# Design review: an antibody Fv against an inhibitor I9 domain-containing protein

The target was an inhibitor I9 domain-containing protein from Ustilaginomycotina. All structures and outcomes here were predicted, and none was measured.

Target sequence: MAEHKPYMVIFKDGTPQSAIEEQKTKVQQAGGTIKQTFDSSIMKGFAATLPDSFAQELTTASVGGKHEHIEYVEPDSEVKTV

Starting design: VH: EVQLVESGGGLVQPKGSLKLSCAASGFTFIKYGMNWVRQAPGKGLEWVARISHKFLNYVTYYADSVKDRFTISRDDSQSMLYLQMNNLKTEDTAMYYCVRGIYGYWGQGTSVTVSS VL: DIQMTQSPASLSASVGETVTITCRASGNIGNWLAWFQQKQGKSPQLLVYNANNLADGVPSRFSGSGSGTQYSLKINSLQPEDFGSYYCQHNGSPMLTFGGGTKLEIK

Structure prediction before any mutation:
Amino acid sequence: MAEHKPYMVIFKDGTPQSAIEEQKTKVQQAGGTIKQTFDSSIMKGFAATLPDSFAQELTTASVGGKHEHIEYVEPDSEVKTV
Amino acid sequence: EVQLVESGGGLVQPKGSLKLSCAASGFTFIKYGMNWVRQAPGKGLEWVARISHKFLNYVTYYADSVKDRFTISRDDSQSMLYLQMNNLKTEDTAMYYCVRGIYGYWGQGTSVTVSS
Amino acid sequence: DIQMTQSPASLSASVGETVTITCRASGNIGNWLAWFQQKQGKSPQLLVYNANNLADGVPSRFSGSGSGTQYSLKINSLQPEDFGSYYCQHNGSPMLTFGGGTKLEIK
């Protein structure tokens, strides 16, 4: 769908699990779908399909380390299913 | 401090091969997708290749101009990005930059000259 | 694939002038557009991301605008340090695309 595209959302080290779950809920409330969760000691994040406008909102908030929890958001054309 | 240091450039004949390296430091390398971007002398920027991080299974992407001749790879244990360049052509002559992510940091570049 | 057409290819202007550089995309890129500055002998540096957001440390005399297929970088009150080359980049997919660049010379 042109209005929903795959994105990666990667969190800063030490981000509480509750903040990660809150962000996943926001994604789902915006009409996105969580496709894969990254939950390793060296990287926490998720791949999701998101509306472009929501992905850009997150990116705008994150560039330069400005977001409290999100390290970066990037487009990706491959999203793996959970 | 984020640093990306390219190496392995040089003079090579057409149809030859060359392998570029990029040593990364100052950040958790395994968390990031990585790119090569090149710039021919006096010309603009041209994206060459991208490799995703481990958690997206190292998916690779290539510009049409280099597909089937160039191979991007990475070694997360050494924080190294590579570009294997085969069957080189004179139009591959450029400064090659290592680039983190889509906005991120650029290295200083390594020069490749393909000439008989 | 998205193609980016950047204009002008070169531009001369005096300190204090205002200049505008444009990029046209071959299809809608949904504001996934960045602007980079490259000074002679240096690597490119990010100026603007998501079409209209200034990167940290970039002076407010720079601004980005546009939507859909047409985007612009405006530099108000040119300073001597603004001399160099400027590139737009589409980054709405893993396969990045750059415009052809604009060389800005200060008279």

Numbering runs sequentially along each chain. Residues marked heavy or light belong to the binder, and all others to the target.

In the starting design, heavy Lys31 formed salt bridges with the target's Asp13 and Glu71, and heavy Arg50 with Glu74. Heavy Phe55 lay against Phe38, Ser40, Ile42 and Met43. Light Trp32, light Tyr49 and heavy Tyr103 covered the helix carrying Gln56, Thr59 and Thr60, along with Val63 in the loop beyond.

## Heavy CDR-H2 and the surface around Phe38

Step 1. With heavy p.Leu56Arg present, the binder's predicted hold on the target tightened. Leucine had rested on Met8, Phe38 and Asp76. Arginine kept the Phe38 contact, hydrogen-bonded to Gln36 and formed a salt bridge with Asp76, so it probably suited the acidic rim of this hydrophobic patch. This design became the reference, the best so far and the base for further mutations.

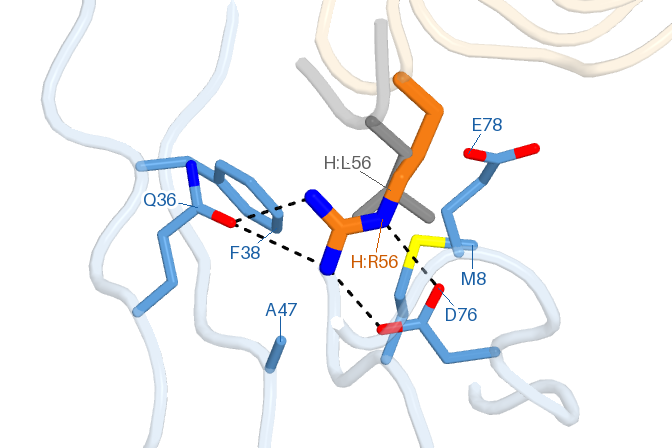
Heavy p.Leu56Arg, with the old side chain gray, the new one orange and target residues including Gln36, Phe38 and Asp76 blue. In every panel, a dashed line is a polar contact in that particular model; only those that persist from model to model count as bonds in the text.

Step 2. After heavy p.Thr28Met, heavy p.Phe55Thr and light p.Gly92Glu, predicted affinity fell below the reference. The small threonine lost the ring's contacts with Ser40 and Ile42, while the methionine only grazed Asp13 and Ile42. The glutamate gained a salt bridge with Lys5. Lost packing may have outweighed that gain, and the set was dropped.

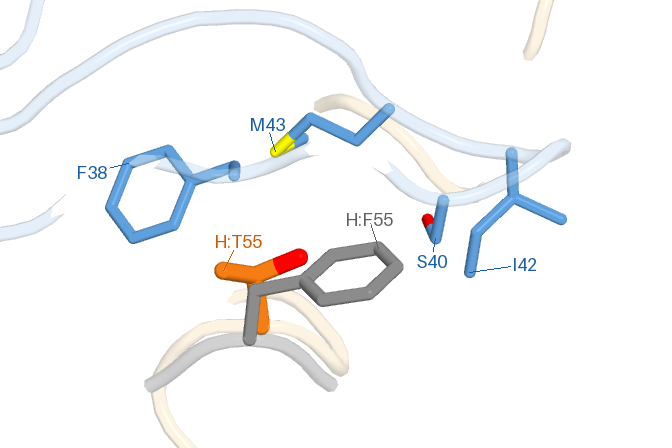
Heavy p.Phe55Thr beside Phe38, Ser40, Ile42 and Met43.

Step 3. Heavy p.Phe55His, p.Arg56Gly and p.Tyr103Gln together gave what was predicted to be a far poorer binder. The original side chains had engaged the Phe38 patch, Asp76 and the surface around Val63. The variant could not be placed reliably on the target, so no new contacts could explain the result. It was discarded.

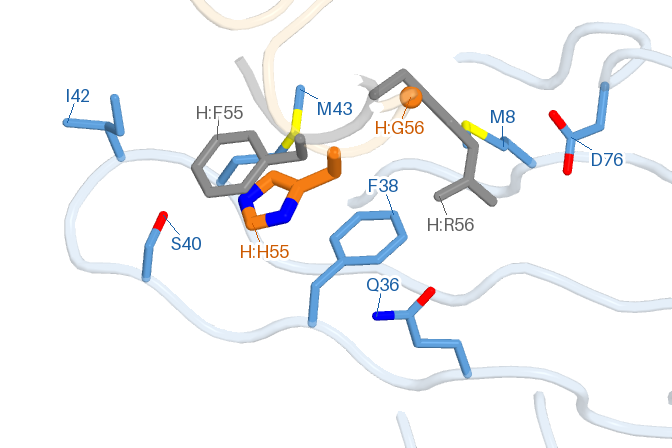
Heavy p.Phe55His and p.Arg56Gly with Gln36, Phe38, Met43 and Asp76.

Step 4. Heavy p.Tyr32Arg with heavy p.Arg56Thr impaired modelled binding. At heavy 32, a salt bridge replaced the hydrogen bond to Glu71. At heavy 56, threonine lost the links to Gln36 and Asp76 and scarcely reached Phe38. That seemed the likelier cost, though the mutations were not separated. The reference stood.

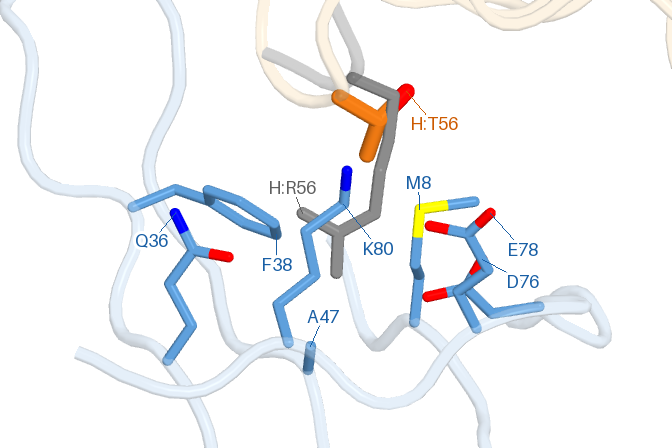
Heavy p.Arg56Thr near Met8, Gln36, Phe38 and Asp76.

## The Glu74 strand and the neighbouring hydrophobic patch

Step 5. Once heavy p.Tyr32Phe, heavy p.Ser52Glu and light p.Pro94Arg went in, the reference was outperformed by a wide predicted margin. The arginine kept proline's contact with Ser77 and added a salt bridge to Glu74 and a hydrogen bond to the Pro75 backbone. The phenylalanine stayed on Glu71 and Tyr72 without tyrosine's hydrogen bond, and the glutamate merely brushed Met8 and Ser77. Heavy Thr28 also gained a hydrogen bond to Asp13. Extra positive charge near Glu74 plausibly helped, but no mutation was isolated. All three were carried forward.

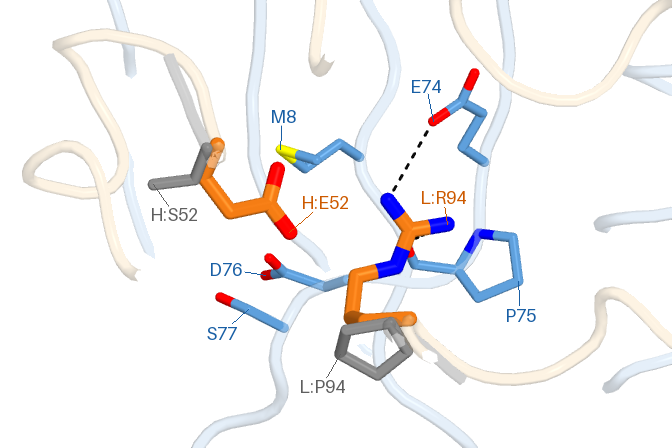
Light p.Pro94Arg and heavy p.Ser52Glu with Met8, Glu74, Pro75 and Ser77.

Step 6. Heavy p.Phe55Tyr was predicted to be affinity-preserving. The ring remained on Phe38, Ser40 and Met43, gaining a hydrogen bond to Ser40 while losing Ile42. The exchange appeared roughly even, and phenylalanine was retained.

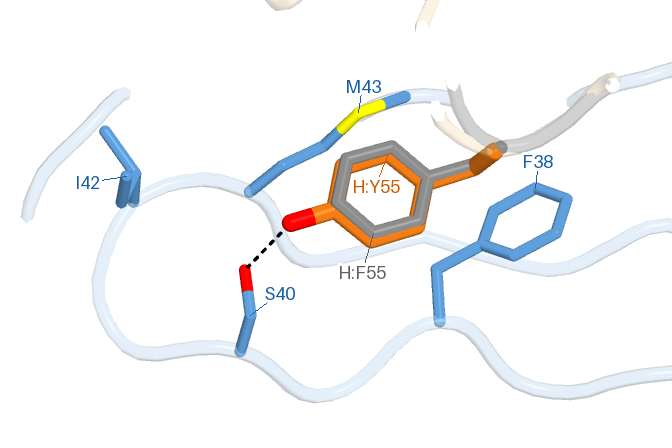
Heavy p.Phe55Tyr among Phe38, Ser40, Ile42 and Met43.

## Light position 49, heavy CDR-H3 and their surroundings

Step 7. With light p.Tyr49Ile present, the predicted hold stayed about the same. Isoleucine at this framework position lay on Thr59 and Val63 as tyrosine had, suggesting that the site did not need an aromatic ring. The reference was unchanged.

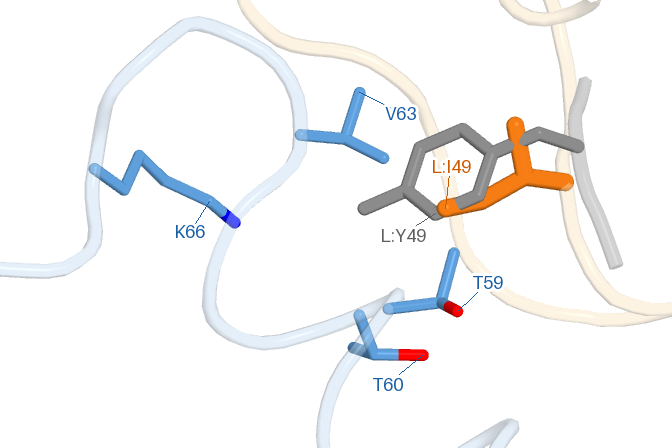
Light p.Tyr49Ile facing Thr59, Thr60, Val63 and Lys66.

Step 8. After heavy p.Thr28Ala, heavy p.Tyr103Arg and light p.Tyr49Asn, the binder showed a large loss in computed affinity. Alanine gave up the hydrogen bond to Asp13. Arginine hardly met Thr59 and Val63 and lost tyrosine's bond to the Val73 backbone, while asparagine kept only Val63. Putting two polar side chains on this partly nonpolar surface may have been costly. None was kept.

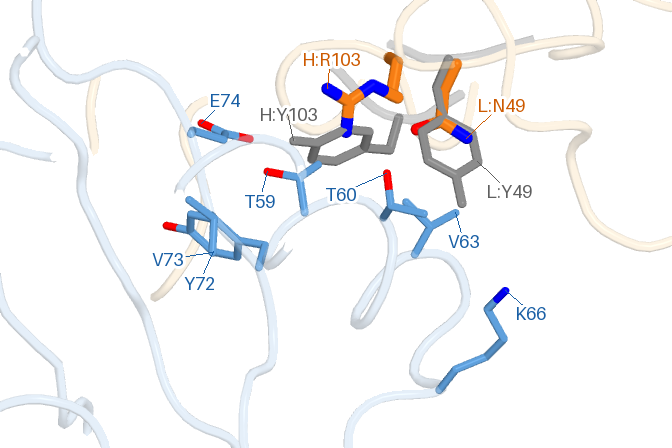
Heavy p.Tyr103Arg and light p.Tyr49Asn with Thr59, Val63, Tyr72 and Val73.

Step 9. Heavy p.Ile102Trp, light p.Asn31Ala and light p.Asn91Lys made a binder expected to be far poorer than the reference. Tryptophan hydrogen-bonded to Glu74, where isoleucine had packed, and both mutated light positions remained marginal contacts. Light Arg94, however, lost its interactions with Glu74, Pro75 and Ser77. The bulkier tryptophan or lysine might have crowded it out. The set was rejected.

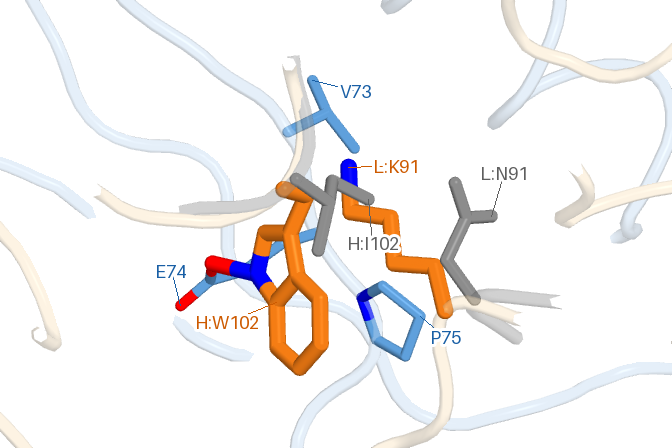
Heavy p.Ile102Trp and light p.Asn91Lys beside Val73, Glu74 and Pro75.

Step 10. Combining heavy p.Gly101Ser, light p.Tyr49Trp and light p.Ser93Thr impaired predicted binding. Serine gained a hydrogen bond to Glu74, tryptophan kept Thr59 and Val63, and threonine made no lasting contact. Heavy Tyr103 lost its own packing on Thr59 and Val63, perhaps displaced by the larger ring. The reference stood.

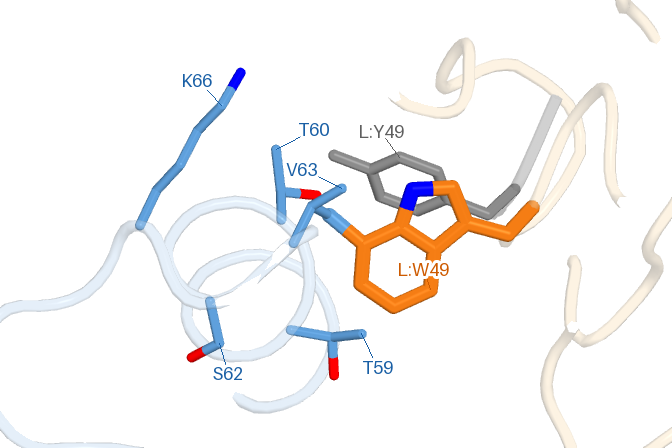
Light p.Tyr49Trp with Thr59, Thr60, Val63 and Lys66.

Step 11. When light p.Tyr49Val and p.Ala55Leu went in, the variant was predicted to outperform the reference. Valine kept Val63 but not Thr59, and leucine reached Val63 where alanine had made no stable contact. Heavy Tyr103 gained packing on Tyr72, light Asn50 on Gln56 and light Asn53 on Thr60. Redistributing nonpolar bulk around Val63 may have let these neighbours settle closer. The pair entered the reference together.

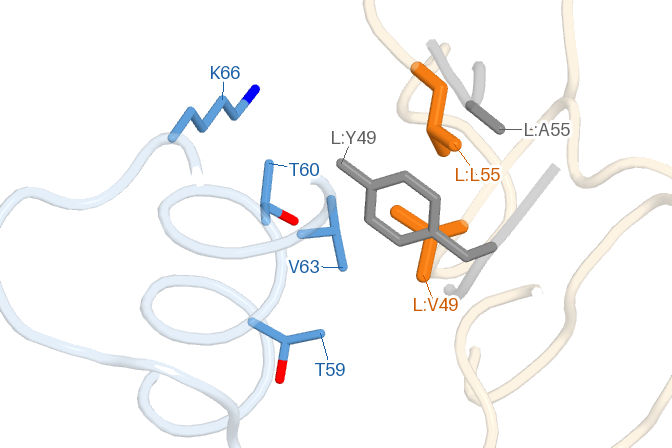
Light p.Tyr49Val and p.Ala55Leu near Thr59, Thr60, Val63 and Lys66.

Step 12. Heavy p.Ile102Val was predicted to be affinity-lowering. Valine still lay on Glu74 and added a hydrogen bond to it through its own backbone. Yet heavy Tyr103 lost Tyr72 and its bond to Val73, and light Trp32 exchanged Pro75 for Ala55. Removing one methyl group apparently shifted nearby aromatic residues, and isoleucine stayed.

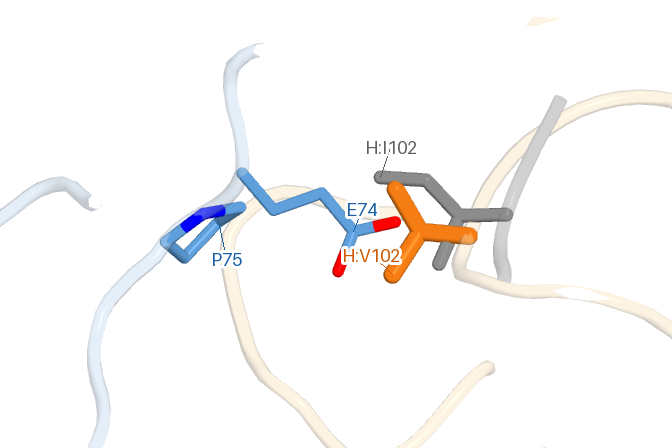
Heavy p.Ile102Val beside Glu74 and Pro75.

Step 13. With heavy p.Ile102Val, light p.Gly30Asn and light p.Met95Leu present, the modelled hold was about level with the reference. Valine stayed on Glu74, and heavy Tyr103 again lost the same interactions. The asparagine added packing and a hydrogen bond at Asp52, and the leucine newly reached Val79 and Thr81. These peripheral gains may have offset the valine's cost. The set was not adopted.

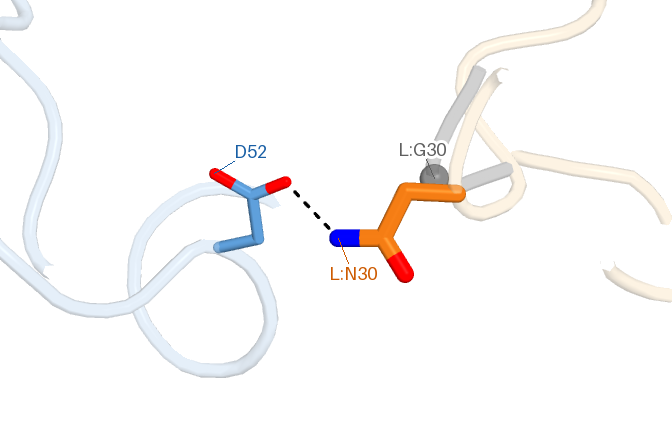
Light p.Gly30Asn next to Asp52.

## Heavy position 56 and Asp76

Step 14. After heavy p.Arg56Leu, light p.Val49Tyr and light p.Ser93Thr, predicted affinity fell far below the reference. Leucine rested on Met8 and Phe38 without arginine's links to Gln36 and Asp76. Tyrosine regained Thr59, and threonine, like serine, only skimmed Pro75. Heavy Tyr103 lost Tyr72, and light Asn53 lost its packing on Thr60. The missing polar links were a plausible cause, and the reference stood.

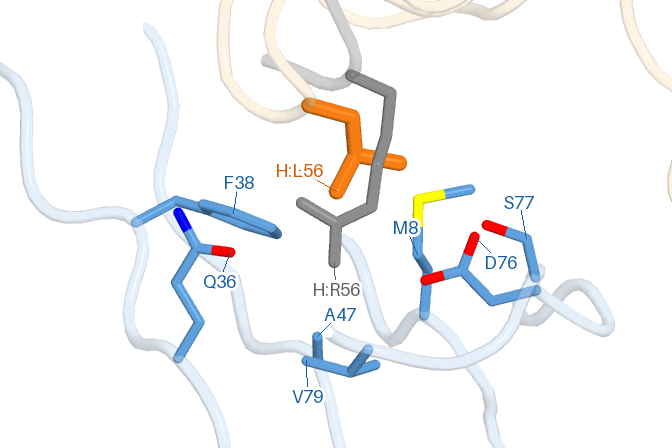
Heavy p.Arg56Leu with Met8, Gln36, Phe38 and Asp76.

Step 15. Heavy p.Arg56Leu alone gave a far poorer predicted binder than the reference. Leucine packed only on Met8, giving up Gln36, Phe38 and Asp76, and heavy Tyr103 again lost Tyr72. This mutation was therefore enough for a large loss without the light-chain changes of step 14. Arginine was retained.

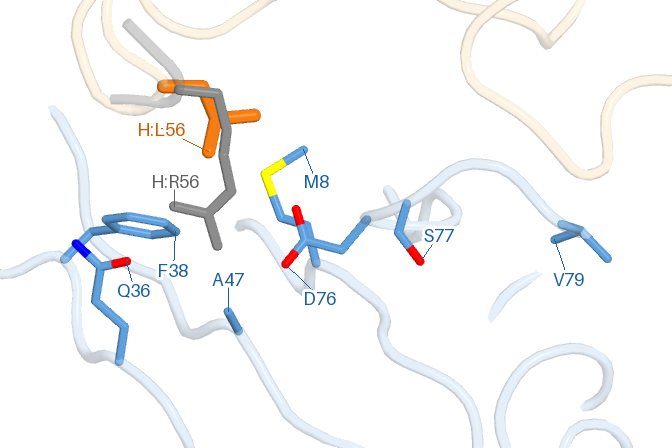
Heavy p.Arg56Leu near Met8, Gln36, Phe38 and Asp76.

## The whole interface

The best design came from step 11. It carried heavy p.Tyr32Phe, p.Ser52Glu and p.Leu56Arg with light p.Tyr49Val, p.Ala55Leu and p.Pro94Arg. Its interface was modelled with confidence, and it was predicted to bind far better than the starting design.

Final design: VH: EVQLVESGGGLVQPKGSLKLSCAASGFTFIKFGMNWVRQAPGKGLEWVARIEHKFRNYVTYYADSVKDRFTISRDDSQSMLYLQMNNLKTEDTAMYYCVRGIYGYWGQGTSVTVSS VL: DIQMTQSPASLSASVGETVTITCRASGNIGNWLAWFQQKQGKSPQLLVVNANNLLDGVPSRFSGSGSGTQYSLKINSLQPEDFGSYYCQHNGSRMLTFGGGTKLEIK

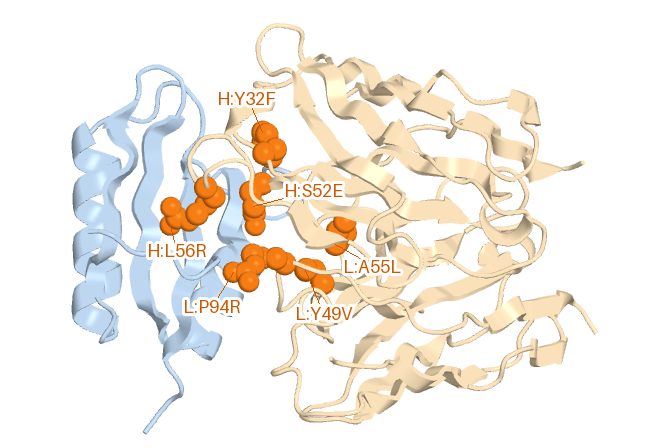
The final complex, with the target pale blue, the binder pale orange and side chains that differ from the start as orange spheres.

The predictions favored positive side chains facing the target's acidic residues. The clearest case was heavy Arg56 at Asp76, where leucine was repeatedly poorer. Heavy Lys31 and heavy Arg50 supplied further salt bridges but were never varied. Light Arg94 arrived in a strongly favored set, although it retained only its Ser77 contact in the final model.

On the nonpolar surfaces, the predictions favored phenylalanine or tyrosine at heavy 55, isoleucine at heavy 102 and tyrosine at heavy 103. Around Val63 they favored the aliphatic pairing of light Val49 and light Leu55.

They argued against small or uncharged replacements at heavy 56, threonine or histidine at heavy 55, arginine or glutamine at heavy 103, and tryptophan at heavy 102 or light 49, though most of that evidence came from combined mutations. An added hydrogen bond or salt bridge often brought no predicted gain when aromatic packing was lost along with it.